Designing an antibody Fv against SarZ

The target is the HTH-type transcriptional regulator SarZ: MEDLYLENQLCFPLYAASKEITKYYTPLLKPLGLTYTQYLVMLVLWEKHQVTMKDLGKILCLDSGTLTPVIKKLAEKEYLTRARDTLDERIVRISLTDNGKFLAKKAETIPSEIFAHLPLEPDELVLLQKLTTKMVNNFRHTT

The starting Fv, numbered sequentially along each chain, is: VH: QVQLVQSGAEVKKPGASVKVSCKAFGYIDKFQMNHWVRQAPGQGLEWVGWIYDVPGIKNYAQKFQGRVTMTRDTSISTAYMELSRLRSDDTAVYYCARREGDEVHTYIWGQGTMVTVSS VL: DIQMTQSPSSVSASVGDRVTIACRASESIDNKLNWYQQRPGKAPQLLIYAASNLASGVPSRFSGSGSGTDFTLTINSLQPEDFATYYCQQKSRRSYTFGGGTKLEIK

Modelled complex:
């Protein structure tokens, strides 16, 4: 029954590739004192400066149970602040600090260093990035 | 349909620099790559390098290392190639090319930019 | 960078002839080789990708073969529009070097 062979599944190569790529970040992030998930949060804040906790969860495809301890740790490091909205206390706002902004300089080379570990030709990487982004965006339409 | 429009012809003296622009029109995917290729008069095609839209990701042919810098400004869909310390054998038509839509193998080419280096 | 050696540098042929152009890579590139046609004053146009696949709209008189280091473009029954310069290009190891070209001239 070839349909049930692991080698014929789409799911497993995606899962395995994601795990292997994430491992390459660990040595690059260690000098910055960041975990991979903390790095993803910082990427969002380096772009947007301020987001709500709800929007951050949507962007990163993470629930609040996963994000809350990550945000607390980053706030302890003074890379961001967390505050409830003055008009609606149900809203939690996450804002980039000057320390968090300066951290971006130390991270500038990480994208190119990760690219160096990927075993694909440049045109293949471009297409892979488009297709995986398309998948993630389409999954988000269920919100 | 993407179209690539390059900056106009340039005449330079040896030792100068030139910066060629390549502006894309039409639907522009966020994740794109620009190739630069040159062709001296009466000569063959020569790959110069490529730049991917993600910052810091690029590769240059060994011949041009240290003299070429490729950049882009995604806000205006424009890629740039700058070649420094020009010499007479850098006289060529410089082309930019981008991948056509989702096709891995097919490129759309700019019209070319003639760069003439003479004393 | 991988070096691409293309031969011959020029060939004279008549309409209806069969022409073969060779390209050799300095190291194995599997099947990651494209063939382009360039007419004077025009940008190159893709003929063959991945060594043997015809690009969209390319006539079946064009064919490509080879893998590893040795590759061939064959044009059967030349037509007047086929007189142009032909280039191979390797797309391996993040560098995209061209062969020196083959000018196909009418006899």
């Amino acid at each position: 029954m070839e349909d049930l062979y692991l080698e014929n599944q789409l799911c497993f190569p995606l899962y395995a590739a994601s795990k292997e790529i994430t491992k390459y970040y660990t040595p690059l992030l260690k000098p910055l004192g960041l975990t991979y998930t903390q790095y993803l949060v910082m990427l969002v804040l380096w772009e947007k400066h301020q987001v709500t906790m709800k929007d951050l969860g949507k962007i990163l495809c993470l629930d609040s149970g996963t994000l809350t301890p990550v945000i607390k740790k980053l706030a302890e490091k003074e890379y961001l602040t967390r505050a409830r909205d003055t008009l609606d206390e149900r809203i939690v706002r996450i804002s980039l600090t000057d320390n968090g902004k300066f951290l971006a300089k130390k991270a500038e080379t990480i994208p190119s260093e990760i690219f160096a570990h990927l075993p694909l030709e440049p045109d293949e990487l471009v297409l892979l990035q488009k297709l995986t982004t398309k998948m993630v965006n389409n999954f988000r339409h269920t919100t | 349909q993407v179209q690539l429009v390059q900056s106009g012809a340039e005449v330079k003296k040896p030792g100068a620099s030139v910066k060629v622009s390549c502006k894309a029109f039409g639907y522009i995917d966020k994740f794109q790559m620009n190739h630069w290729v040159r062709q001296a008069p009466g000569q063959g095609l020569e790959w110069v390098g490529w730049i991917y839209d993600v910052p810091g990701i690029k590769n240059y042919a060994q011949k041009f290392q240290g003299r070429v810098t490729m950049t882009r400004d995604t806000s205006i869909s424009t890629a740039y190639m700058e070649l420094s310390r020009l010499r007479s054998d850098d006289t060529a038509v410089y082309y930019c090319a981008r991948r056509e839509g989702d096709e891995v193998h097919t490129y759309i080419w700019g019209q070319g930019t003639m760069v003439t280096v003479s004393s | 960078d991988i070096q691409m050696t293309q031969s011959p540098s020029s060939v004279s042929a008549s309409v209806g002839d069969r022409v073969t152009i060779a390209c050799r890579a300095s190291e194995s590139i599997d099947n990651k080789l494209n063939w382009y046609q360039q007419r004077p004053g025009k940008a190159p146009q893709l003929l063959i990708y991945a060594a043997s696949n015809l690009a969209s709209g390319v006539p079946s008189r064009f064919s490509g073969s080879g893998s590893g280091t040795d590759f061939t473009l064959t044009i059967n029954s030349l037509q007047p529009e086929d007189f142009a310069t032909y280039y191979c290009q390797q797309k391996s190891r993040r560098s995209y070097t061209f062969g020196g070209g083959t000018k196909l001239e009418i006899k």

All structures and outcomes here are predictions from computer-built interfaces, not measurements.

The first round makes the replacement Y107K in VH, where the tyrosine lies against SarZ Asp123 and hydrogen-bonds to it. The ranking is about the same, so the starting design remains the parent sequence. The lysine forms a salt bridge with SarZ Asp123, but VL Lys91 loses its own, suggesting that one charge pair merely displaces another.

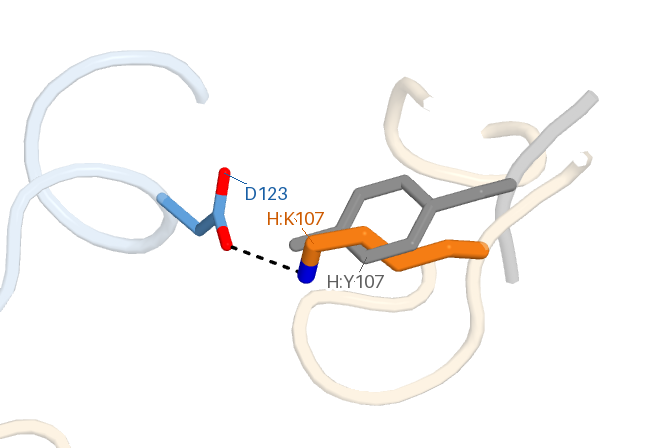
VH Y107K beside SarZ Asp123, with the old side chain gray, the new one orange and target residues blue. The close-ups each come from a single predicted structure, whose polar contacts are dashed; a bond that most other predictions lack is treated as absent in the text.

Next, VH R99L replaces an arginine close to the like charge of SarZ Lys130. The variant ranks level with the parent sequence and is set aside. The leucine contacts SarZ Asp123 and Val126, but VH Asp102 loses its salt bridge to SarZ Lys130, which may offset any relief from repulsion.

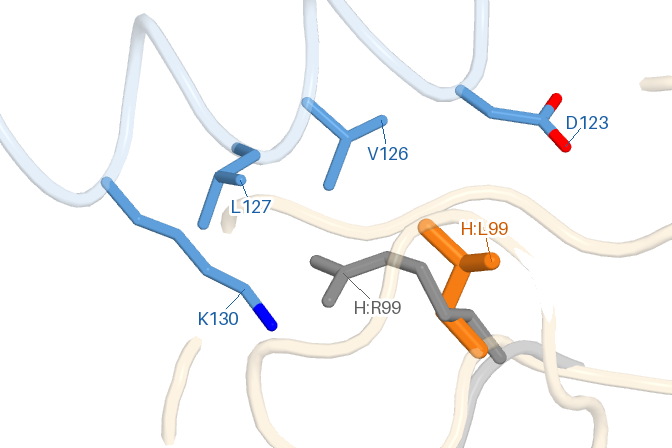
VH R99L with SarZ Asp123, Val126, Leu127 and Lys130.

Round 3 combines K91D and S92Y in VL. The lysine forms a salt bridge with SarZ Asp123, and the serine grazes SarZ Glu121. The pair ranks lower and is dropped. The model cannot place either new residue reliably. An acid facing this acidic patch is a plausible cause, though the bulky tyrosine could also contribute.

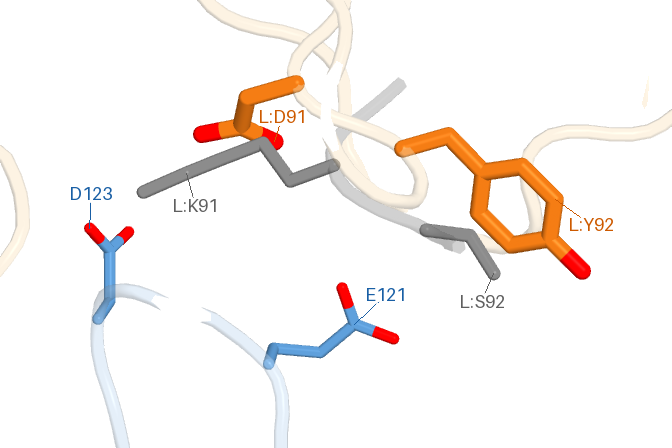
VL K91D and S92Y with SarZ Glu121 and Asp123.

VH M33L changes a methionine resting against SarZ Pro122, Asp123 and Val126. This is a predicted gain and enters the parent sequence. The leucine retains only SarZ Pro122 and Asp123, so added contact is not the reason. A shorter, less flexible side chain may simply fit more easily.

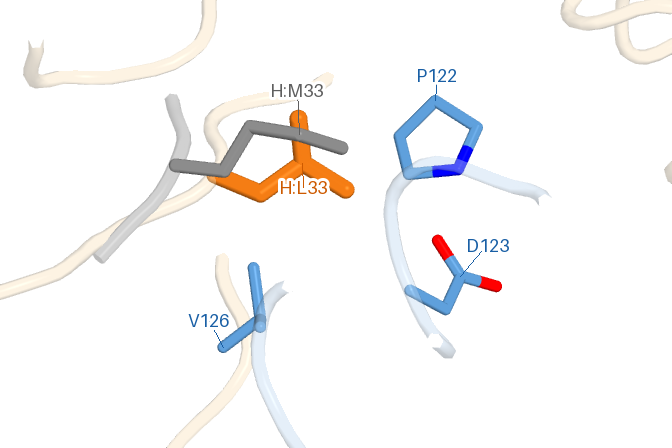
VH M33L with SarZ Pro122, Asp123 and Val126.

Round 5 pairs R99L with G101P in VH, where the arginine sits near SarZ Lys130 and the glycine just brushes it. The design ranks higher, and both replacements are kept. The leucine meets SarZ Asp123 and Val126, while VH Tyr52 gains hydrogen bonds to the backbone of SarZ Leu125 and Val126. Proline may stiffen CDR-H3 around the leucine. R99L alone was neutral in an earlier parent sequence, but G101P is untested alone, so the credit stays with the pair.

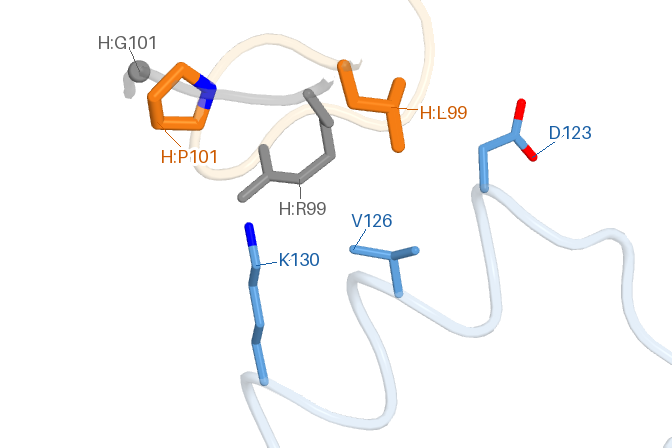
VH R99L and G101P with SarZ Asp123, Val126 and Lys130.

VH W50D and I57W come together in CDR-H2. The original tryptophan contacts SarZ Pro122, and the isoleucine contacts SarZ Ser112 and Phe115. The combination is expected to hurt and is discarded. VH Asp50 hardly reaches the proline, VH Trp57 trades SarZ Phe115 for Ala116, and VH Tyr52 loses its existing hydrogen bonds as it shifts toward SarZ Pro122. Poorer cover of this nonpolar patch probably matters, though either replacement could be responsible.

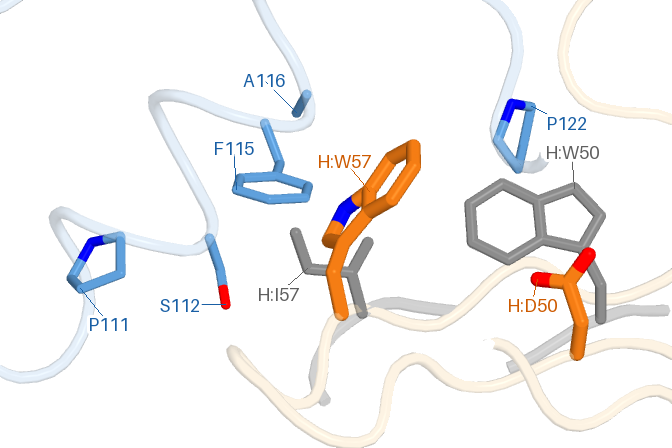
VH W50D and I57W with SarZ Ser112, Phe115, Ala116 and Pro122.

VL S92R alters a serine at the fringe of SarZ Glu121. The prediction hardly moves, and the serine stays. Despite its complementary charge, the arginine forms no salt bridge and remains peripheral.

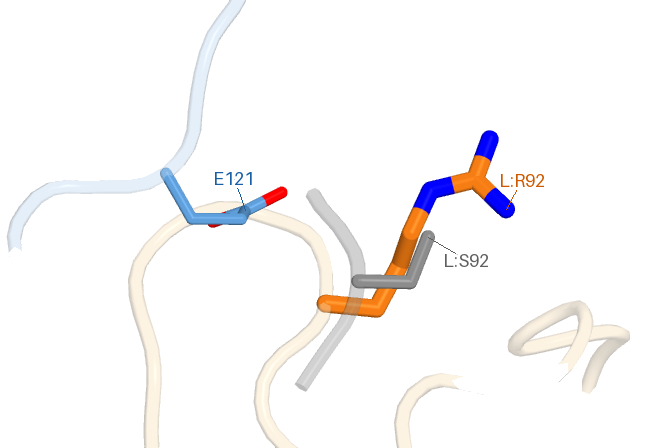
VL S92R with SarZ Glu121.

In round 8, VH V54I enlarges a valine that only skims SarZ Gln129. Neither gain nor loss is predicted, so the parent sequence stands. The isoleucine is just as marginal, apparently finding nothing for its extra carbon to touch.

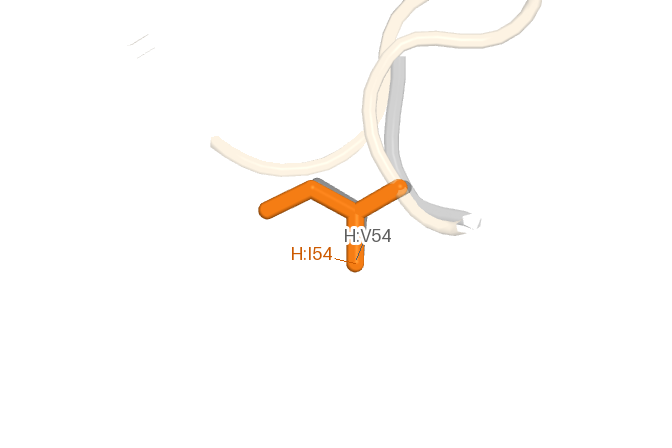
VH V54I, with no SarZ residue near enough to draw.

VH Q32T replaces a glutamine in faint contact with SarZ Val126 and Lys130. By the model, this variant is more likely to bind, and it becomes the parent sequence. The threonine only grazes SarZ Val126, but VH Asp102 regains its salt bridge to SarZ Lys130. The benefit looks indirect, perhaps arising from how neighboring loops settle.

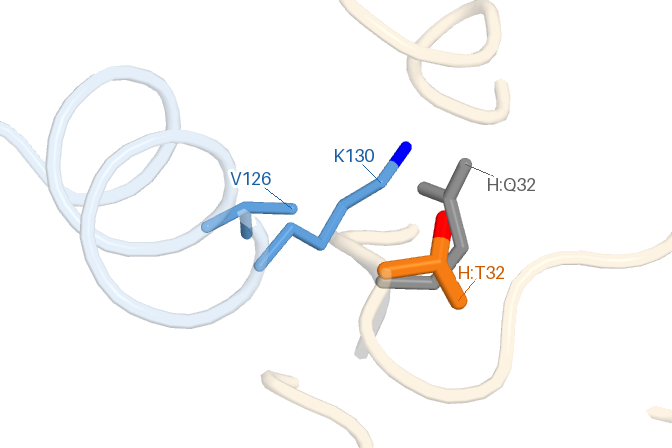
VH Q32T with SarZ Val126 and Lys130.

VH D102R then reverses the charge of the aspartate paired with SarZ Lys130. The result ranks worse and is not kept. The salt bridge disappears, and VH Phe31 loses contact with SarZ Lys130 and Thr133. A positive side chain facing the lysine likely unsettles this end of the interface.

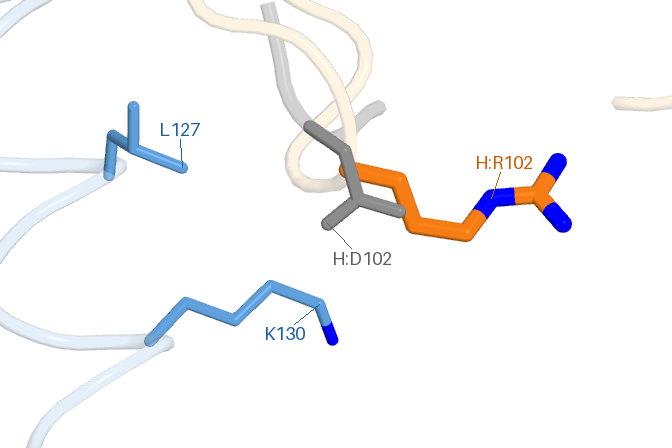
VH D102R with SarZ Leu127 and Lys130.

Round 11 tests VH Y52H. The tyrosine nestles against SarZ Phe115, Pro122, Leu125 and Val126, hydrogen-bonding to the backbone of the latter two and to SarZ Gln129. The replacement is a predicted loss, so tyrosine stays. Histidine engages only SarZ Pro122, through packing and a backbone hydrogen bond. Its smaller, more polar ring seems unable to span the site.

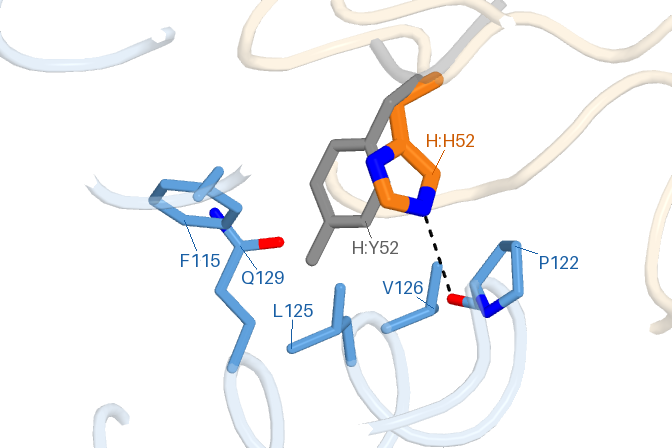
VH Y52H with SarZ Phe115, Pro122, Leu125, Val126 and Gln129.

VH P55M is tried with VL R93G. The proline scarcely meets SarZ Pro111, and the arginine has equally little contact with SarZ Glu121. Together they rank better and are carried forward. The methionine lies across SarZ Pro111 and Phe115, while the glycine has no stable target contact and VH Tyr52 gives up its backbone hydrogen bonds. Extra nonpolar burial is a reasonable explanation, but the two effects cannot be separated.

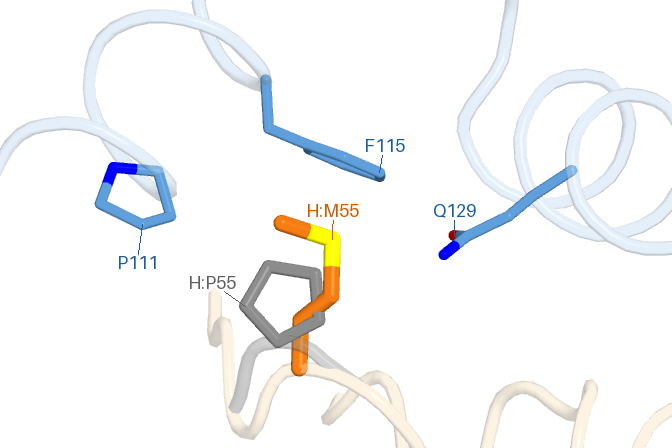
VH P55M with SarZ Pro111, Phe115 and Gln129.

Round 13 joins VH V104E with VL R94N. The valine contacts SarZ Glu124 and Leu127. The arginine touches SarZ Ala116 and Pro122 and hydrogen-bonds to the backbone of SarZ Phe115, Leu118 and Leu120. The model finds this design less likely to bind, and it is dropped. The glutamate makes no lasting contact, and the asparagine loses those hydrogen bonds. Asparagine is probably too short, and glutamate may be repelled by SarZ Glu124; either could explain the loss.

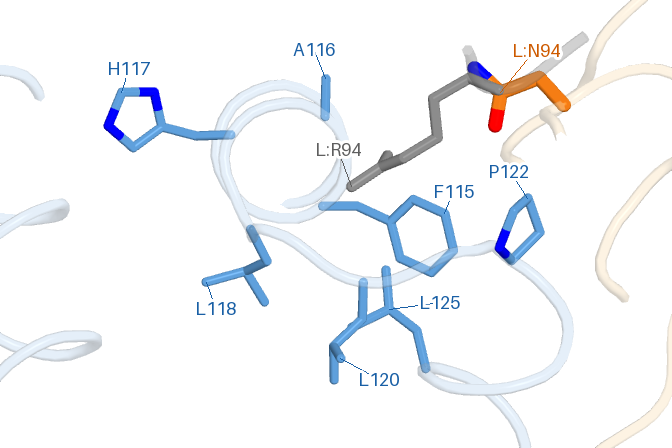
VL R94N with SarZ Phe115, Ala116, Leu118, Leu120 and Pro122.

VL K32R exchanges a lysine that lies along SarZ Glu121 and forms a salt bridge with it. The ranking holds steady, as does the parent sequence. Arginine makes the same contacts, suggesting that either positive side chain serves.

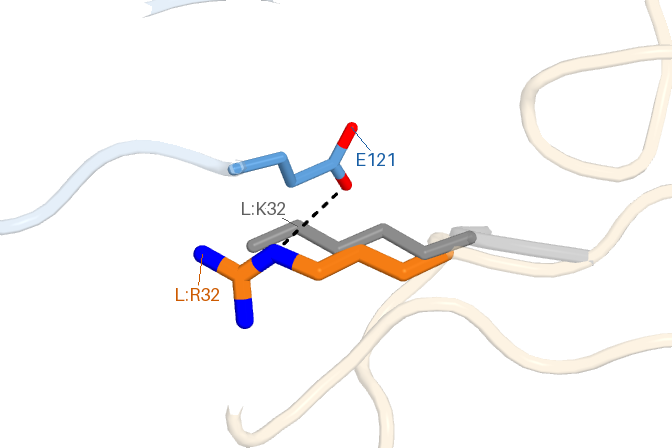
VL K32R with SarZ Glu121.

VH T32I revisits the threonine at the edge of SarZ Val126. It ranks lower, and threonine is retained. Isoleucine makes equally little contact, but VH Asp102 loses its bridge to SarZ Lys130, VH Leu99 leaves SarZ Val126, and VH Val104 leaves SarZ Glu124. Since threonine outranks both glutamine and isoleucine, a small polar residue here may best support CDR-H3.

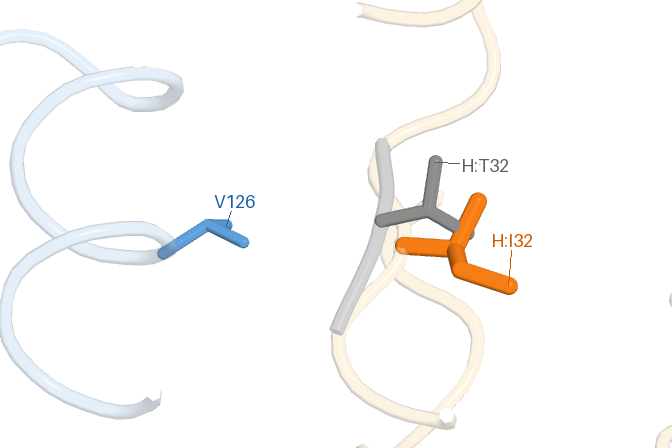
VH T32I with SarZ Val126.

In round 16, VL K91R replaces a lysine that now bridges to SarZ Glu121 and Asp123. The predicted effect is neutral, and lysine stays. Arginine pairs only with SarZ Asp123, which suggests that this pairing is sufficient.

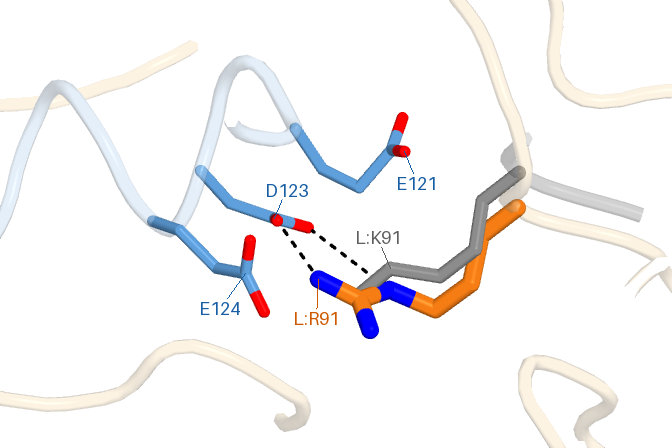
VL K91R with SarZ Glu121, Asp123 and Glu124.

VH V54P returns to the valine that skims SarZ Gln129. This replacement is expected to help and is adopted. Proline adds no direct contact, but VH Tyr52 regains packing and a backbone hydrogen bond with SarZ Leu125, while some other contacts are lost. As isoleucine made little difference here, proline's restraint of the CDR-H2 backbone is a likelier reason than side-chain bulk.

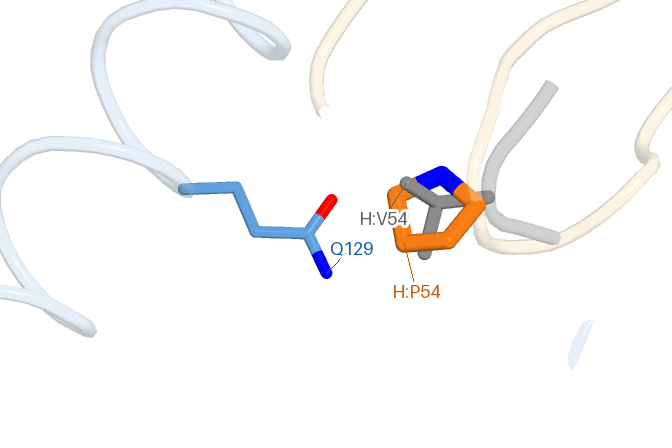
VH V54P with SarZ Gln129.

The best design carries VH Q32T, M33L, V54P, P55M, R99L and G101P, plus VL R93G. It ranks far higher than the start, with a confidently predicted interface. Its sequence is: VH: QVQLVQSGAEVKKPGASVKVSCKAFGYIDKFTLNHWVRQAPGQGLEWVGWIYDPMGIKNYAQKFQGRVTMTRDTSISTAYMELSRLRSDDTAVYYCARLEPDEVHTYIWGQGTMVTVSS VL: DIQMTQSPSSVSASVGDRVTIACRASESIDNKLNWYQQRPGKAPQLLIYAASNLASGVPSRFSGSGSGTDFTLTINSLQPEDFATYYCQQKSGRSYTFGGGTKLEIK

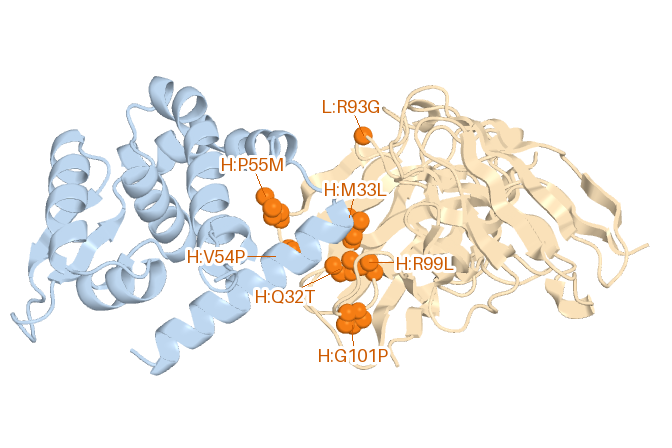
The final complex, with SarZ pale blue, the Fv pale orange and side chains that differ from the start as orange spheres.

The predictions favor a binder that covers the nonpolar patch around SarZ Phe115, Pro122 and Val126. Aromatic VH Trp50 and Tyr52 sit at its center, the tyrosine also supplying hydrogen bonds. Hydrophobic VH Phe31, Leu33, Met55, Ile57, Leu99 and Val104 extend the cover.

Around that patch, the model prefers complementary charges: acidic VH Asp29 and Asp102 for SarZ Lys130, and lysine or arginine at VL positions 32 and 91 for SarZ Glu121 and Asp123. The long side chain of VL Arg94 reaches the target's backbone. Residues with little contact also appear to matter, with threonine favored at VH 32, proline at VH 54, and proline at VH 101 alongside VH Leu99.

The predictions argue against histidine at VH 52, isoleucine at VH 32 and arginine at VH 102. Less certainly, because the evidence comes from paired replacements, they discourage acids at VH 50, VH 104 or VL 91, large aromatics at VH 57 or VL 92, and shortening VL Arg94.